# Editing a minibinder against a DUF7673 family protein

The target is a DUF7673 family protein from Pseudomonadota.

Target sequence: MFNNDELMEVKMLFKAPMPPQQSELDALTRLVNIALHPSGQSQIVASFLLAWWNAAEHGGFDMTDLWGVDKRIADDMLSVFGLIARFHHYPDTVNPSLHESFIKIVALWKTEVTSI

Starting binder: DEENIELLKELIDTLEEASEYVKEEVETRIEKVERKFNAKMRKGEATDEDEEEFEEQIAELKRQMAIMIAIIEILIEKLREEIEEEEEELEKEQ

A model of the two together, with the target as the first chain:
């Protein structure tokens, strides 16, 4: 027989994280668009996104690179970092339409170029 | 009574949702372990020890999931039996 204390214990043990919020999804989309269009700050944004997607393949993210991006970009990165910390899924699971975008980001930033 | 039946049904719904969350969490953790090992394989850095550790990590995650799912299933079964008992008591009172 379960009582209210036992019900609360079950709910606490199995509590799912808060789902992605629209503001976080919008921040992610903005960051992906920045990473897809090479510019002065796009390399930092790509590094952040690829560290989430597959750091073992593409390297980690240097936290001090936050000093090298506009405040709007840093705020979006902070929003997405909060999502990563609580919602344990990769970005192309969070938004499946981004899978092809992440493949393109790798091609733009992480493909080796043989010196001539 | 009727309130007890509704509470038990709510708990079953909670446990069913928890079962799905457990599966998703374990699947993501398995994927992380796979991505780390696959990176070593692609770079030519994977040792026999790395492969053994990888297999052990996957097996432990699957074992943990199986235990948690089994506990959840047992709890759901007990709650369904309790609901049947409460429904029989209500029929006797009517």
């Amino acid at each position: 027989m379960f009582n209210n204390d036992e019900l609360m214990e079950v709910k606490m043990l199995f509590k799912a994280p808060m789902p992605p919020q629209q503001s976080e999804l919008d921040a992610l989309t903005r960051l992906v668009n920045i990473a897809l269009h090479p510019s002065g700050q796009s390399q930092i944004v790509a590094s952040f996104l690829l560290a989430w997607w597959n750091a073992a393949e593409h390297g980690g993210f240097d936290m001090t690179d936050l000093w090298g991006v506009d405040k709007r970009i840093a705020d979006d990165m902070l929003s997405v970092f909060g999502l990563i910390a609580r919602f344990h899924h990769y970005p192309d699971t969070v938004n499946p339409s981004l899978h092809e975008s992440f493949i393109k980001i790798v091609a733009l930033w992480k493909t080796e170029v043989t010196s001539i | 009574d009727e309130e007890n039946i509704e509470l038990l049904k709510e708990l079953i719904d909670t446990l069913e949702e928890a079962s799905e969350y457990v599966k998703e969490e374990v699947e993501t953790r398995i994927e992380k372990v796979e991505r780390k090992f696959n990176a070593k394989m692609r770079k030519g850095e994977a040792t026999d020890e790395d492969e053994e550790e990888f297999e052990e990590q996957i097996a432990e995650l699957k074992r943990q999931m199986a235990i948690m799912i089994a506990i959840i299933e047992i709890l759901i079964e007990k709650l369904r039996e309790e609901i049947e008992e409460e429904e029989e008591e209500l029929e006797k009172e009517q």

Every structure and outcome described here comes from computation, not from experiment.

## L79I

What happens when L79, on the binder's second helix and resting against target F2, becomes isoleucine?

Prediction: The mutant ties with the starting sequence, which remains the working design. I79 has no lasting target contact, so the contact with F2 may contribute little.

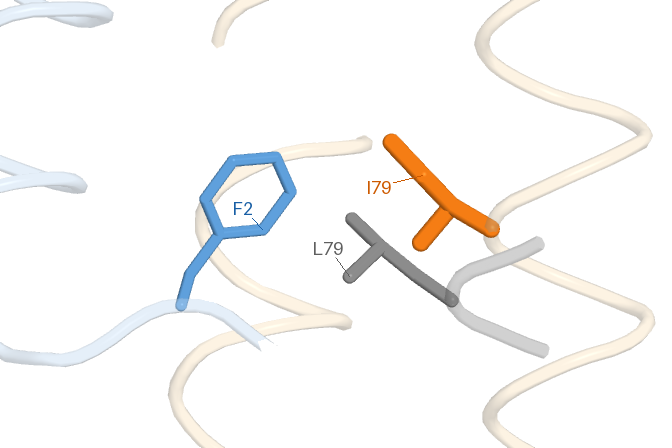
L79I beside target F2, with the old side chain gray, the new one orange and target residues blue. Each close-up shows one of several predicted models, with close polar atoms joined by dashes; only those that persist from model to model count as bonds in the text.

## Y21W/R35K

On the first helix, binder Y21 touches target P17, while R35 hydrogen-bonds to the target's W53 backbone and lies against N54 and Y90. How does Y21W/R35K fare?

Prediction: It outperforms the working design in silico, and both edits are kept. W21 covers target A16 as well as P17, K35 preserves the arginine's contacts, and binder T28 gains contact with Y90. The broader ring is a plausible cause, but neither edit is tested alone.

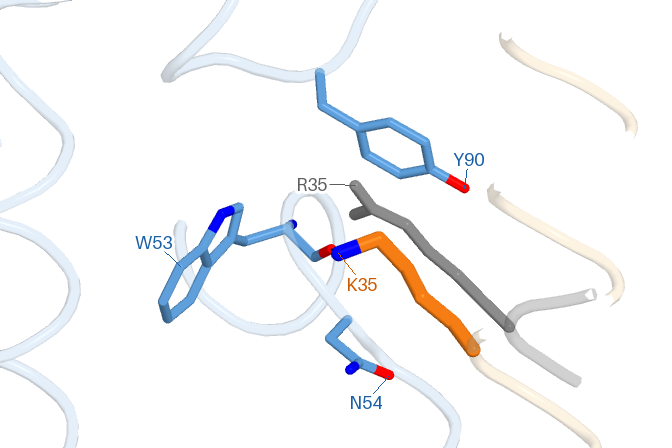
R35K with target W53, N54 and Y90.

## R42K

Binder R42 lies against target E57 and forms a salt bridge with it. What does lysine do here?

Prediction: The result is about the same, and R42 stays. Lysine keeps the salt bridge, suggesting that either positive side chain serves, although binder K43 loses its hydrogen bond to the target's A56 backbone.

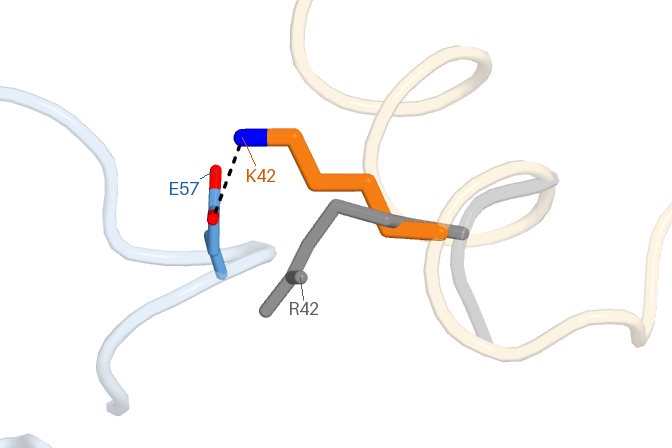
R42K with target E57.

## L75F

What if L75, a second-helix binder residue touching target F14, becomes phenylalanine?

Prediction: The mutant comes out level and is set aside. F75 also meets F14, and its ring apparently adds little to the hydrophobic contact leucine already supplies.

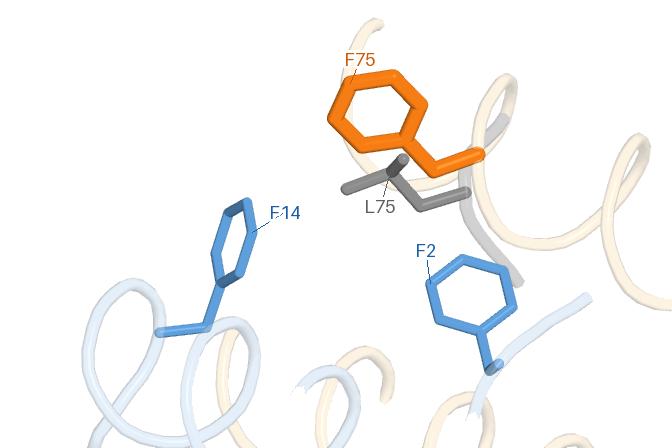
L75F with target F2 and F14.

## K32V

Binder K32 only grazes target Y90. How does valine compare?

Prediction: K32V underperforms in silico and is dropped. Valine also just brushes Y90, while binder T28 loses its contact with that ring. That loss, or valine's low preference for helices, may be responsible.

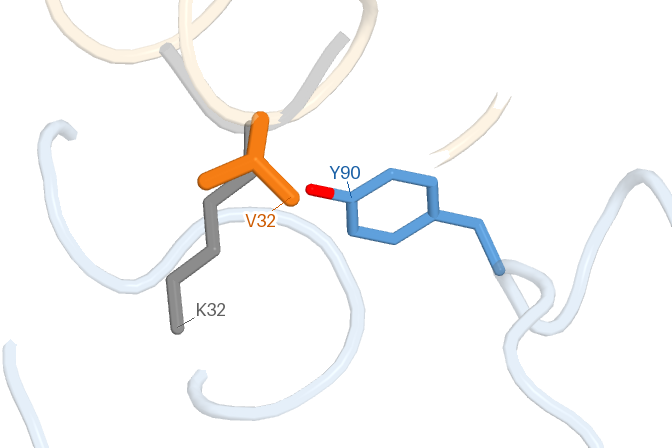
K32V with target Y90.

## E31D/K35F

Binder E31 and K35 both touch target Y90, and K35 also meets N54 and hydrogen-bonds to the W53 backbone. What follows from E31D/K35F?

Prediction: This mutant underperforms by a wide margin in silico and is discarded. It cannot be placed reliably on the target, so its contacts are unknown. Phenylalanine cannot donate lysine's side-chain hydrogen bond, and aspartate has less reach than glutamate; either or both could matter.

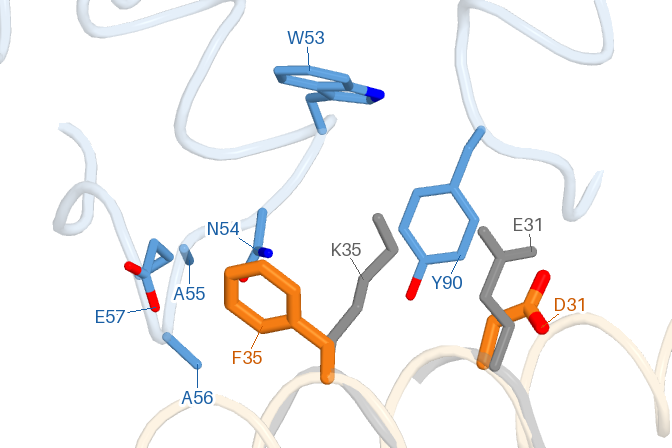
E31D/K35F laid onto the earlier design's pose, with target W53, N54, A55, A56, E57 and Y90.

## L79V

How does the smaller valine do in place of binder L79, against target F2?

Prediction: Little changes overall, so leucine stays. V79 still touches F2 and binder L8 joins it, while binder L11 and T14 lose target L7 and K11, respectively. The gain and losses may offset one another.

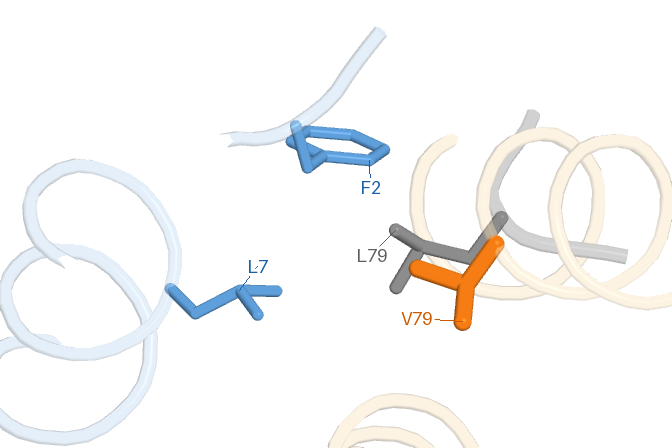
L79V with target F2 and L7.

## E82Y

Binder E82 sits against target M1. What is the effect of tyrosine there?

Prediction: E82Y matches the working design and is not adopted. Y82 retains the M1 contact, with no evident benefit from the ring. Elsewhere, binder L11 loses target L7, and binder I72 loses target F14.

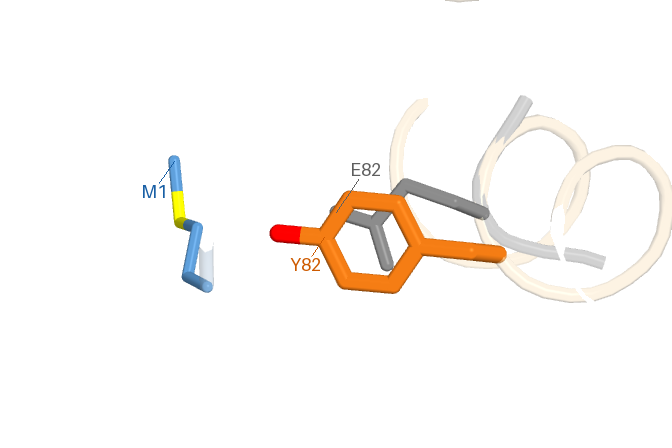
E82Y with target M1.

## E86W

One turn further along, binder E86 hardly reaches target M1. What if it becomes tryptophan?

Prediction: The two designs perform alike, and E86 remains. W86 finds no stable partner, and binder E82 loses its M1 contact. This position probably lies beyond the useful interface.

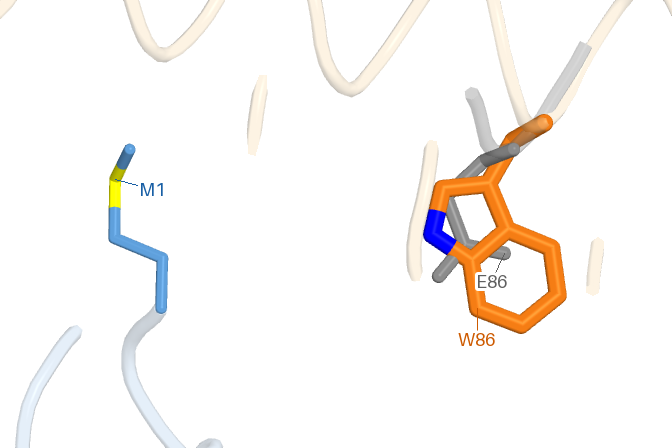
E86W with target M1.

## L15F

Binder L15 leans on target F14. How does phenylalanine fare in its place?

Prediction: It is a draw, and leucine is retained. F15 touches both V10 and F14 on the target, but binder I72 loses F14, so one contact may simply replace another.

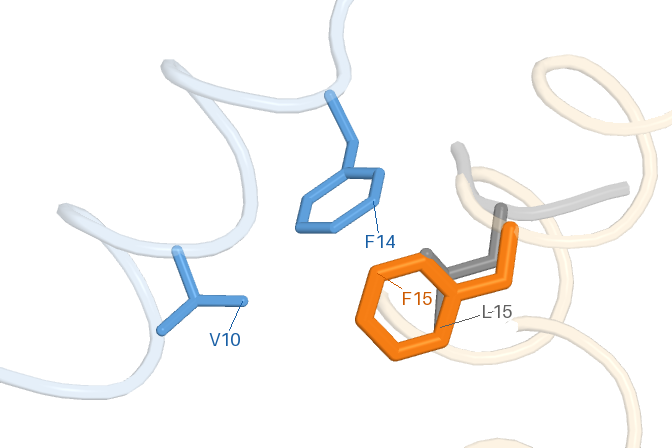
L15F with target V10 and F14.

## L7V/L8Y

Binder L7 and L8 both contact the target's own L7. What comes of shrinking the first to valine and enlarging the second to tyrosine?

Prediction: The pair is on a par with the working design, and neither edit is kept. Y8 holds the contact, V7 nearly loses it, and binder T14 parts from target K11. This end of the helix seems tolerant.

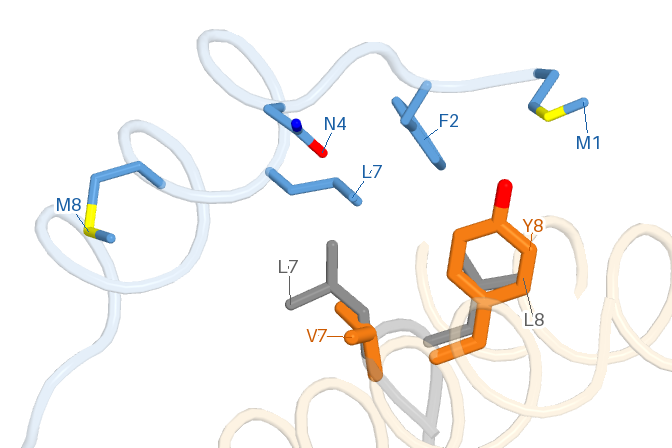
L7V/L8Y with target M1, F2, N4, L7 and M8.

## A18K

What happens when binder A18, a small residue against target F14, becomes lysine?

Prediction: In silico, the mutant underperforms, so alanine stays. K18 still touches F14, while the distant binder A39 loses target E57. A long, charged side chain probably suits this hydrophobic spot poorly and may shift the helix.

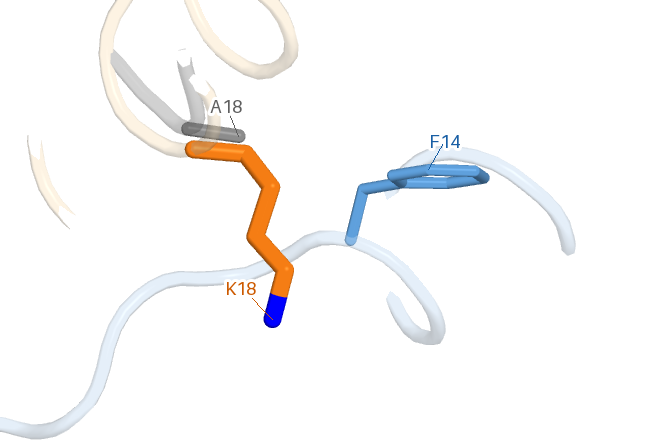
A18K with target F14.

## L11V

Binder L11 nestles against target L7, V10 and K11. How does valine do there?

Prediction: L11V outperforms in silico and joins the working design. V11 keeps target L7 and V10. Binder L7 now reaches target N4, and binder E82 hydrogen-bonds to the F2 backbone, although binder K43 loses its bond to A56. The shorter side chain may let neighboring residues settle closer to the target's N-terminal region.

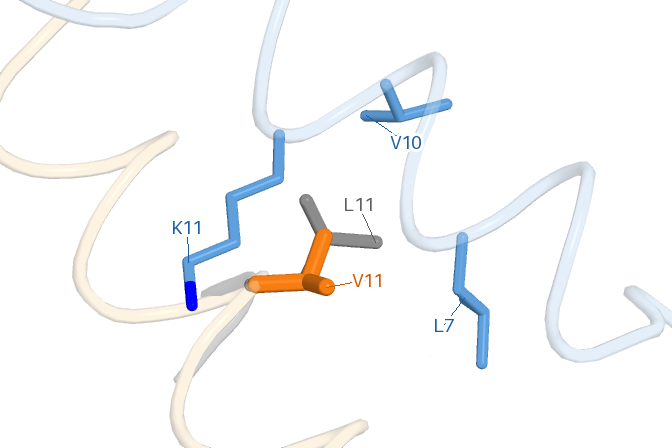
L11V with target L7, V10 and K11.

## E82W

Binder E82 now touches target M1 and hydrogen-bonds to the backbones of M1 and F2. What does tryptophan change?

Prediction: Performance holds steady, and the edit is left out. W82 spreads over target M1, F2 and L7 without those hydrogen bonds, while binder V11 loses V10 and binder L79 loses F2. The new packing seems only to balance the losses.

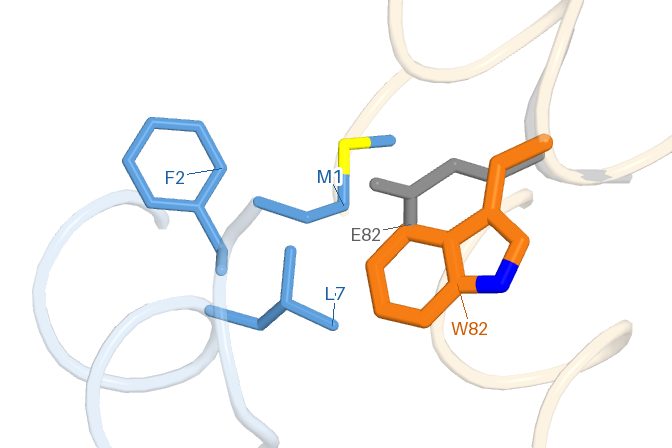
E82W with target M1, F2 and L7.

## T28Q

Binder T28 hydrogen-bonds to target H89 and the H88 backbone, and touches Y90. How does glutamine compare?

Prediction: The mutant outperforms in silico, becoming the working design. Q28 lies against target H88, H89 and T93 and hydrogen-bonds to T93 and the Y90 backbone. Its longer side chain likely carries the amide to partners that threonine cannot reach.

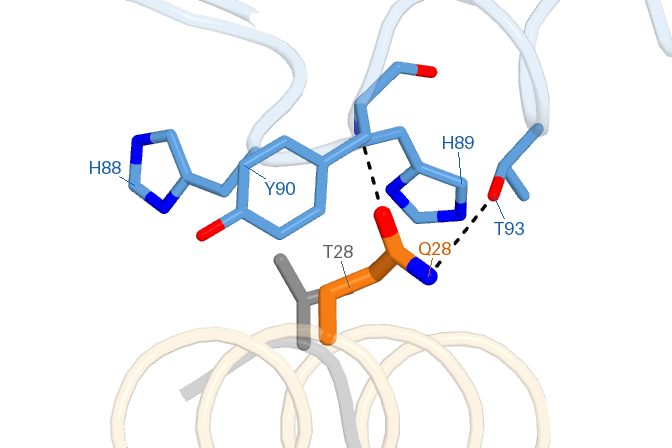
T28Q with target H88, H89, Y90 and T93.

## K32Y

Binder K32 now rests on target Y90. What if it becomes tyrosine?

Prediction: K32Y underperforms in silico, and lysine is kept. Y32 makes only glancing contact with Y90. Taken with the valine result, this suggests that lysine's flexibility or charge is useful here, though the contacts do not say which.

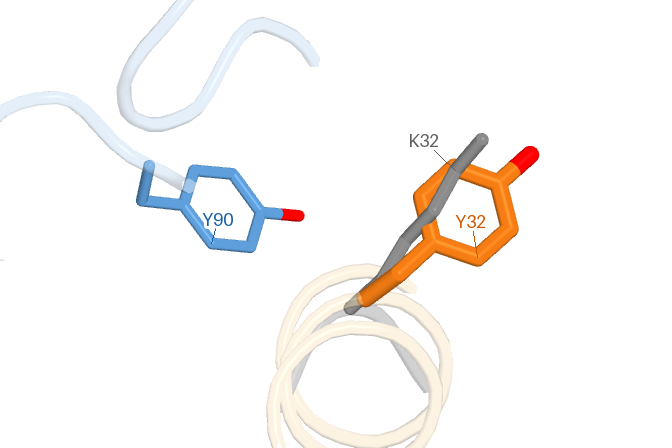
K32Y with target Y90.

## The final design

The best design carries L11V/Y21W/T28Q/R35K. It far outperforms the start in silico, and its interface is predicted with confidence.

Final sequence: DEENIELLKEVIDTLEEASEWVKEEVEQRIEKVEKKFNAKMRKGEATDEDEEEFEEQIAELKRQMAIMIAIIEILIEKLREEIEEEEEELEKEQ

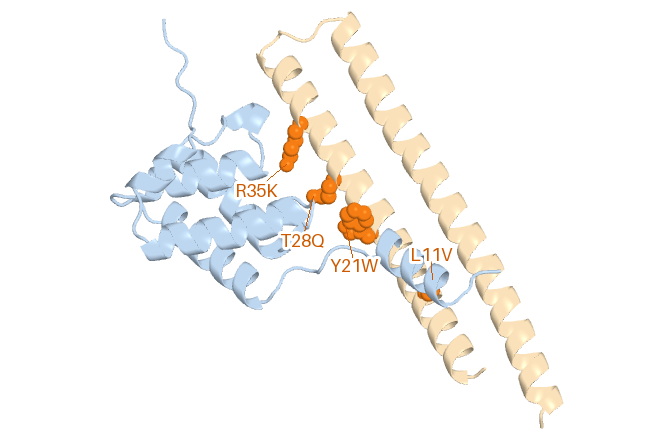
The final complex, with the target pale blue, the binder pale orange and side chains that differ from the start as orange spheres.

## What does this target want from a binder?

The predictions favor one long helix spanning a hydrophobic patch and a more polar region, with support from a second helix. Against target L7, V10 and F14, they favor modest nonpolar side chains: valine at binder position 11 and alanine rather than lysine at 18. Leucine suffices at 15 and 75. Tryptophan at 21 covers target A16 and P17, though its predicted benefit is seen only together with R35K.

In the polar region, the predictions favor binder Q28 for hydrogen bonds to target Y90 and T93, E31 and K32 against Y90, and K35 as a donor to the W53 backbone. Either arginine or lysine at 42 pairs with target E57.

The predictions argue against valine or tyrosine at binder position 32, and most strongly against E31D/K35F. The aromatic residues tried at 8, 15, 75, 82 and 86 bring no computed gain, so added bulk alone is not expected to strengthen binding.